# Fitting a minibinder to a bacterial DUF3850 domain-containing protein

How can a small protein cover hydrophobic side chains while satisfying the charges and backbone groups around them? This site on a bacterial DUF3850 domain-containing protein poses that problem, with nonpolar and charged residues mixed across strands, loops and a helix. The 86-residue minibinder meets it with its second and third helices and the loop between them. All structures and changes in binding described here are computed, not measured.

Target sequence: MEVQKLKILPEFFKAVLNGDKLFEIRRNDRDYQQGQNVELAEWDGKDYTGRSVLEVITYVTDYHQQPGYVVFGMRPID

Starting binder: SAAEEKKANEARLKEVEKLLDEVVSLLEKAGQKKLAIQLRKLFGEAQALVAAPPDDPDRQPSGYIGQLKNLLEQIKAEAEKKLANQ

In silico complex, binder last:
């Protein structure tokens, strides 16, 4: 199963690690589905920092998608 | 231009912030403080994307703002239903 690697800025990466950020808004160029794994990789705007976290998509919604963005919920794997 | 787009997105953020404040108020009345915190975090990310738009097609500010607004409108409707059922 392919794992999508998604960039996330350090402040928001920290919020994910702390359990304070449980949702993502992303362009749905990969047809995100409940049950898929994603890797949230900390990226400072230029380079990956080397930290990442694996999450499973727990829920997806695409309320009135134009131009094709979704909101997905997620939880840590492990 | 990039400057015009940023100014337009800043105006859109102000509109979305007003909606966010309303939704957060409704969520707190409905006992959903955790969800309100999540929406504040999503808005903070929208602000960061507008302030320094990344070279990342997945995270374009205009699309992000539009989807956040749609999410807030649905959550507002759901919160209103829950409060009406009290």
């Amino acid at each position: 199963m392919e794992v999508q690697k998604l960039k996330i800025l350090p402040e928001f990466f920290k919020a994910v690690l702390n359990g304070d950020k449980l949702f993502e808004i992303r362009r749905n160029d990969r047809d995100y589905q409940q049950g898929q794994n994603v890797e949230l990789a900390e990226w400072d705007g230029k380079d990956y920092t080397g930290r990442s976290v694996l999450e499973v998509i727990t829920y997806v919604t695409d309320y009135h998608q134009q131009p094709g963005y979704v909101v997905f919920g997620m939880r840590p794997i492990d | 231009s990039a400057a015009e787009e940023k100014k337009a997105n800043e105006a859109r953020l102000k509109e979305v912030e007003k909606l966010l404040d309303e939704v957060v108020s409704l969520l707190e009345k409905a006992g959903q403080k955790k969800l309100a915190i999540q929406l504040r975090k999503l808005f903070g990310e929208a602000q960061a994307l507008v302030a320094a738009p990344p070279d990342d097609p997945d995270r374009q500010p205009s699309g992000y703002i539009g989807q956040l607004k749609n999410l807030l409108e649905q959550i507002k409707a759901e919160a209103e239903k829950k409060l009406a059922n009290q």

Each trial makes substitutions in the parent sequence, the best binder so far, and is judged against it.

## Trial 1: L71F

What happens when an aromatic ring replaces leucine in binder helix 3?

Result: Predicted binding is much stronger, and L71F enters the parent sequence. Binder Leu71 touches only target Val71, whereas Phe71 also reaches target Phe23 and Thr61. Nearby, binder Gln74 gains a hydrogen bond to target Thr61. The broad ring probably covers strand surface that leucine leaves exposed.

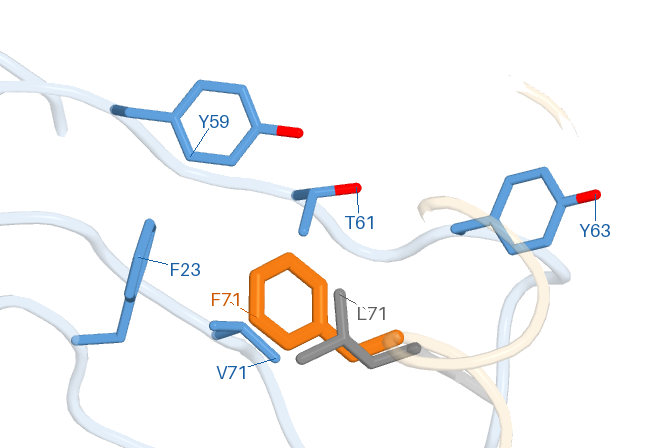
L71F near target Phe23, Thr61 and Val71, with the old side chain gray, the new one orange and target residues blue. Only one of the repeated predictions is pictured each time, with dashes for its possible hydrogen bonds; the discussion ignores those that don't recur across predictions.

## Trial 2: G44K and Q60E

How does the binder fare with a new positive charge in helix 2 and a negative one in the loop?

Result: The modelled interface improves, and both substitutions are kept. Binder Gly44 only grazes target Phe12, while Lys44 lies against target Phe12 and Glu11 and forms a salt bridge with the latter. Binder position 60 keeps its backbone hydrogen bond to target Tyr69. The new contacts suggest a role for lysine, but the two effects are not separated.

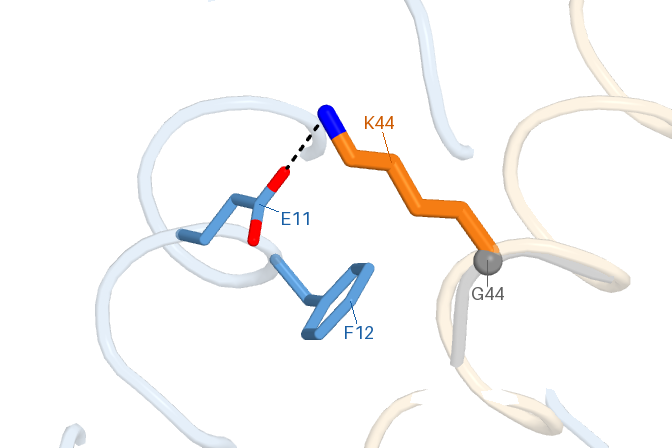
G44K beside target Glu11 and Phe12.

## Trial 3: E45G

What follows from removing a glutamate side chain from helix 2?

Result: The variant is predicted to bind far more weakly and is set aside. Binder Glu45 rests on target Phe12 and forms a salt bridge with target Lys21, despite the like charge of target Glu24 nearby. The variant cannot be placed reliably, so its contacts are unknown. Glycine lacks the means to make those side-chain interactions and may also loosen the helix.

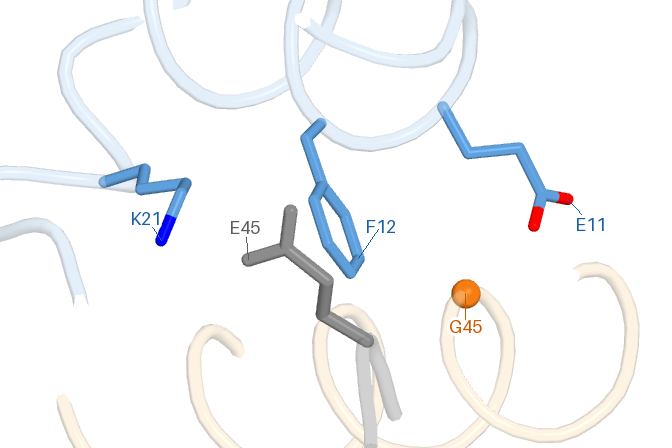
E45G with target Glu11, Phe12 and Lys21.

## Trial 4: L35F and F71M

Suppose helix 2 gains a phenylalanine while helix 3 trades one for methionine: what changes?

Result: The modelled interface deteriorates sharply, so the parent sequence stands. Binder Phe35 touches target Phe23, as leucine does. Binder Met71 retains target Phe23 and Val71 but exchanges Thr61 for Tyr63. Binder Gln74 loses its hydrogen bond to target Thr61, although binder Gln67 gains one to the backbone of target Tyr69. Flexible methionine may fit less snugly than a ring, but either substitution could be responsible.

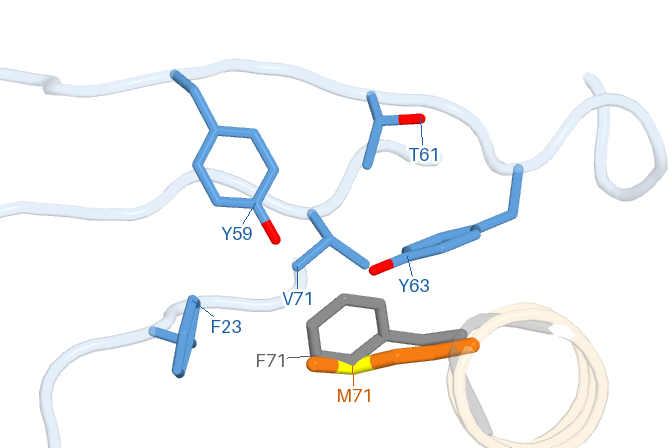
F71M among target Phe23, Thr61, Tyr63 and Val71.

## Trial 5: L42V and Q67H

What do a shorter side chain in helix 2 and a histidine in helix 3 do together?

Result: Predicted binding is far weaker, and neither is kept. In the parent sequence, Leu42 covers target Phe23 and Ile25, while binder Gln67 lies across target Ile25, Tyr69, Val70 and Val71. The variant's placement is too uncertain to explain the loss. Valine may fall short of the hydrophobic patch, or histidine may fit poorly.

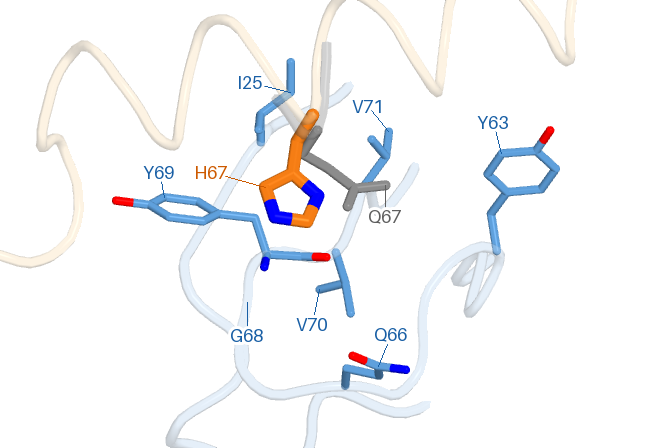
Q67H near target Ile25, Tyr69, Val70 and Val71.

## Trial 6: Q67A and F71L

How does helix 3 respond when two side chains shrink?

Result: The design is predicted to bind much more weakly and is dropped. Binder Ala67 keeps target Tyr69 but gives up glutamine's contacts with Ile25, Val70 and Val71. Binder Leu71 no longer reaches target Phe23 or Thr61. Because F71L reverses trial 1, it plausibly explains much of the loss, leaving alanine's share unknown.

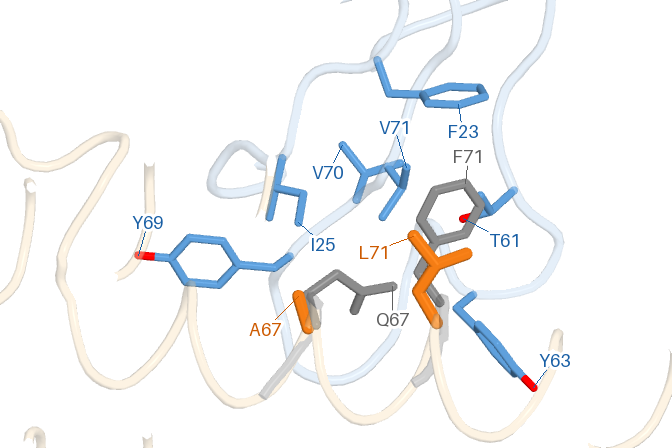
Q67A and F71L facing target Phe23, Ile25, Thr61, Tyr69 and Val71.

## Trial 7: K41T and Q67W

What comes of pairing threonine in helix 2 with tryptophan in helix 3?

Result: The modelled interface deteriorates greatly, and the parent sequence is unchanged. Binder Lys41 touches target Phe12, Ala15 and Lys21; Thr41 keeps Lys21 and hydrogen-bonds to the backbone of target Asp20. Binder Trp67 adds target Asp62, Gln65 and Gln66 and a bond to the Tyr69 backbone, but leaves Val70 and Val71. Trading nonpolar neighbors for polar ones may be costly, though neither substitution is tested alone.

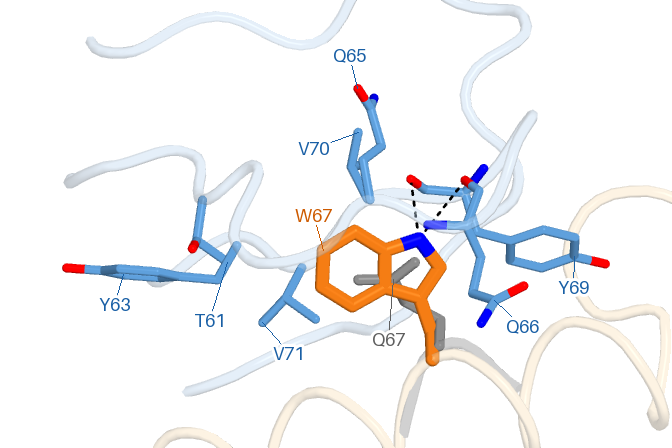
Q67W with target Gln65, Gln66, Tyr69, Val70 and Val71.

## Trial 8: K41T and P57W

And if the same threonine accompanies a tryptophan in the loop?

Result: This variant is predicted to bind more tightly, and both substitutions carry forward. Binder Thr41 again bonds to the backbone of target Asp20. Binder Trp57 preserves proline's backbone hydrogen bond to target Arg27 and adds packing against target Arg27 and Asp29. Either gain could matter. Since threonine is tolerated here, Trp67 looks the likelier problem in trial 7.

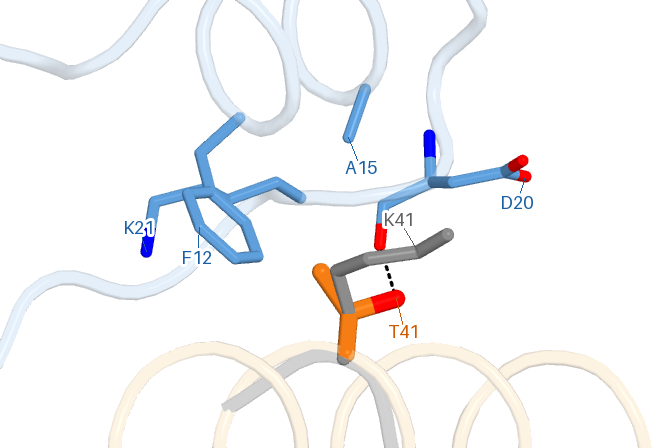
K41T beside target Phe12, Ala15, Asp20 and Lys21.

## Trial 9: Q67A and F71L

How does this pair of smaller helix 3 residues behave in the new parent sequence?

Result: Predicted binding is weaker, and the pair is again discarded. Binder Ala67 touches target Gln66 and Tyr69 but loses Ile25 and Val71, while binder Leu71 loses target Phe23. Reduced hydrophobic coverage is a likely cause in both backgrounds.

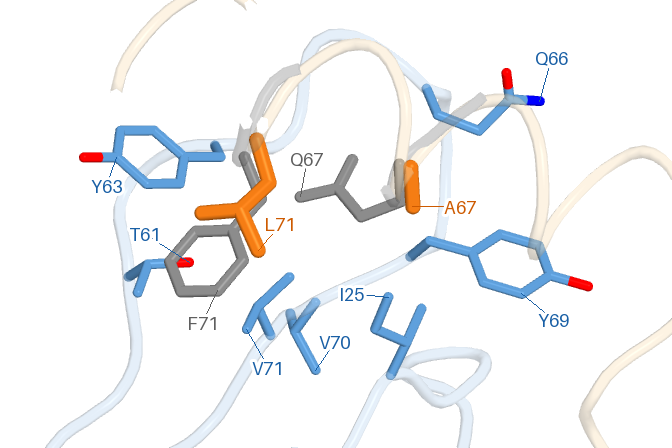
Q67A and F71L near target Ile25, Gln66, Tyr69 and Val71.

## Trial 10: Q74E

Does turning an amide into an acid farther along helix 3 matter?

Result: Predicted binding is essentially unchanged, and the parent sequence keeps Gln74. Both side chains rest against target Tyr63, a contact that seems indifferent to the added charge.

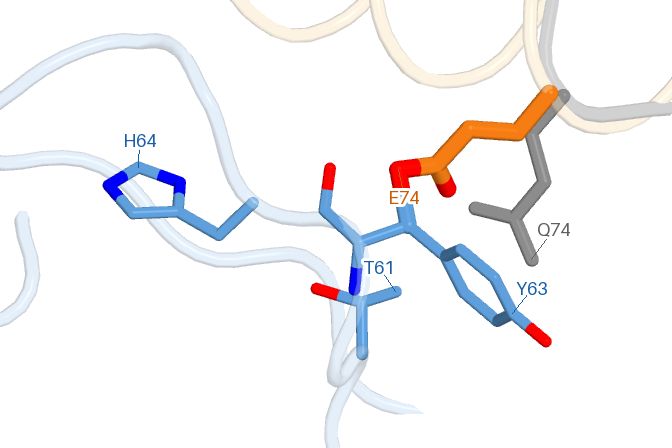
Q74E with target Thr61, Tyr63 and His64.

## Trial 11: Q67Y and N70L

What if two amides in helix 3 become tyrosine and leucine?

Result: The modelled interface deteriorates, and neither substitution is retained. Binder Tyr67 keeps glutamine's partners, adds target Asp62, Tyr63, Gln66 and Val70, and hydrogen-bonds to the target backbone. Binder Leu70 keeps asparagine's contact with target Tyr63 and adds Gln65. These richer contacts do not explain the loss.

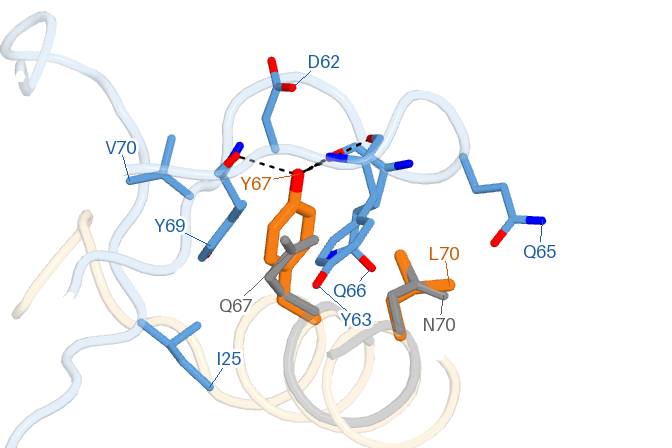
Q67Y and N70L among target Ile25, Asp62, Tyr63, Gln65, Gln66 and Tyr69.

## Trial 12: K44R and Q67D

How do arginine in helix 2 and aspartate in helix 3 fare?

Result: The variant is predicted to bind more weakly and is not kept. Binder Lys44 touches only target Phe12 in this parent sequence, and Arg44 adds a salt bridge with target Glu11. Binder Asp67, however, loses target Val71, and binder Asp58 loses its backbone bond to target Arg27. A charge beside hydrophobic target Ile25 may outweigh the new bridge, though the effects cannot be separated.

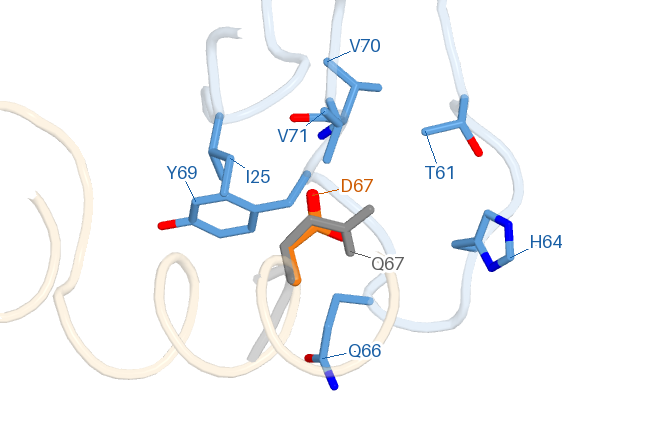
Q67D near target Ile25, Tyr69 and Val71.

## Trial 13: D56A and L68F

What is the effect of removing a loop charge while enlarging a helix 3 side chain?

Result: The modelled interface is about as good as before, so the parent sequence stays. Binder Ala56 forfeits aspartate's salt bridge with target Lys7, and binder Phe68 touches target Ile25 just as leucine does. Binder Arg59 gains a hydrogen bond to the Ile25 backbone, while binder Asp58 loses its bond to target Arg27. Gains and losses may cancel.

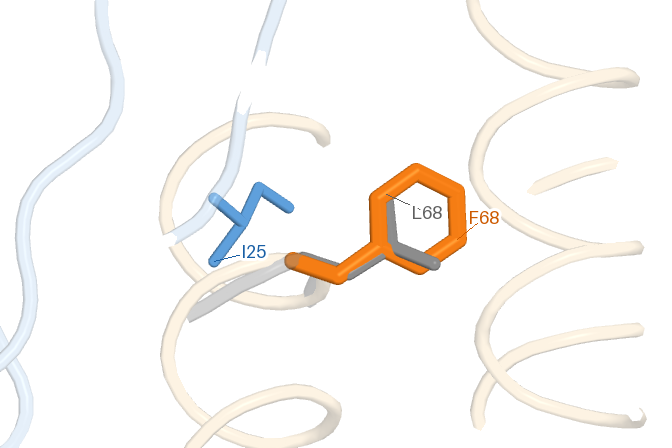
L68F beside target Ile25.

## Trial 14: E45Q

What happens when a helix 2 glutamate keeps its shape but becomes neutral?

Result: Predicted binding is much weaker, and binder Glu45 stays. Gln45 still lies on target Phe12, but a hydrogen bond replaces the salt bridge with target Lys21. Together with trial 3, this suggests that the charge pair is worth more than any relief from repulsion by target Glu24.

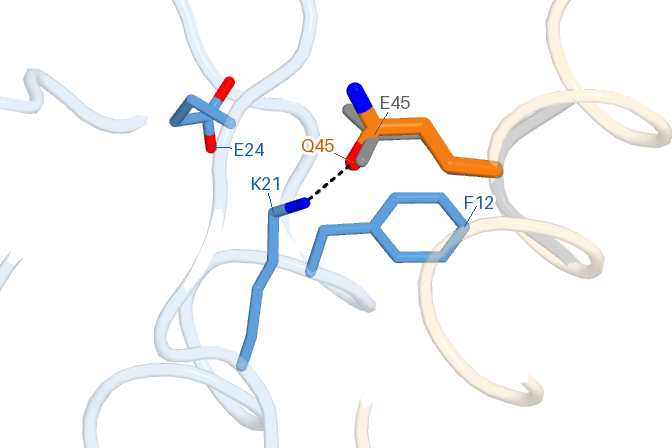
E45Q with target Phe12, Lys21 and Glu24.

## Trial 15: Q38E

What about the opposite exchange, amide to acid, earlier in helix 2?

Result: The binder is predicted to bind more weakly, so it keeps Gln38. That glutamine hydrogen-bonds to the backbones of target Gly19, Asp20 and Leu22. Binder Glu38 still touches target Leu22 and Phe23 but makes none of those bonds, probably because a carboxylate cannot donate hydrogen bonds to backbone carbonyls.

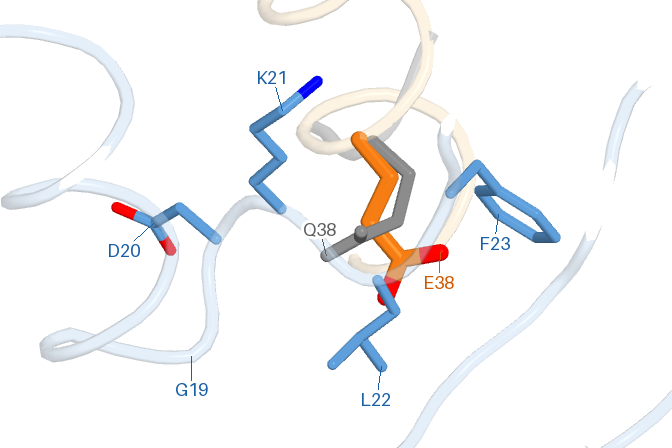
Q38E along target Gly19, Asp20, Lys21, Leu22 and Phe23.

## Trial 16: D58K and R59P

How does the loop take a charge reversal next to a new proline?

Result: Predicted binding holds about level, and the parent sequence is retained. Binder Lys58 loses aspartate's salt bridge with target Arg26 but still bonds through its backbone to target Arg27. Binder Pro59 touches target Tyr69, replacing an arginine that sits against like-charged target Arg26. Binder Trp57 also gains target Lys7 and Leu9, so a rearranged loop may offset the lost bridge.

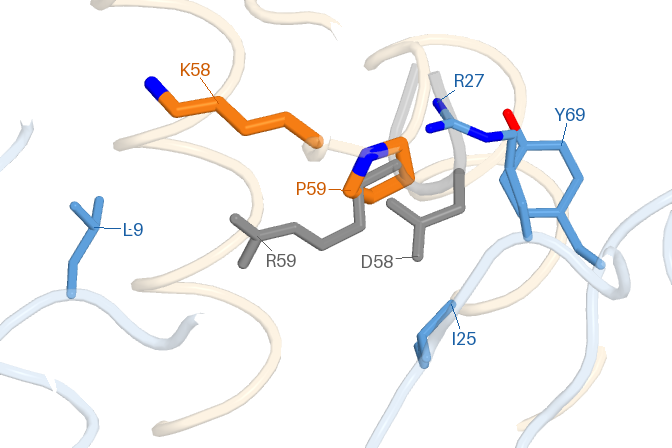
D58K and R59P, with the old binder laid onto the new pose, near target Leu9, Ile25, Arg27 and Tyr69.

## The final design

The best design comes from trial 8 and carries K41T, G44K, P57W, Q60E and L71F. It is predicted to bind far more tightly than the start, and its interface is modelled with confidence.

Final sequence: SAAEEKKANEARLKEVEKLLDEVVSLLEKAGQKKLAIQLRTLFKEAQALVAAPPDDWDREPSGYIGQLKNFLEQIKAEAEKKLANQ

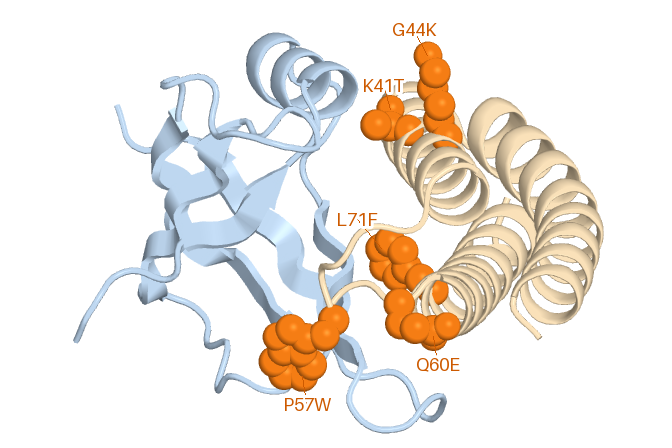
The final complex, with the target pale blue, the binder pale orange and side chains that differ from the start as orange spheres.

## What this target wants from a binder

The predictions most clearly favor three binder residues, each tested by a single substitution. Position 71 prefers an aromatic ring over target Phe23 and Val71, position 45 a negative charge facing target Lys21, and position 38 an amide that can bond to the target backbone around Asp20.

Paired substitutions give less direct support to binder Thr41 with Trp57, and Lys44 with Glu60. They also favor keeping binder Leu42 and Gln67 against target Ile25: every replacement at 67 fares worse, though always alongside another change. Binder position 74 and parts of the loop appear more tolerant.

The predictions argue against shrinking binder Phe71, neutralizing binder Glu45 or making binder Gln38 acidic, and against adding bulk at binder position 67 merely to touch more of the target.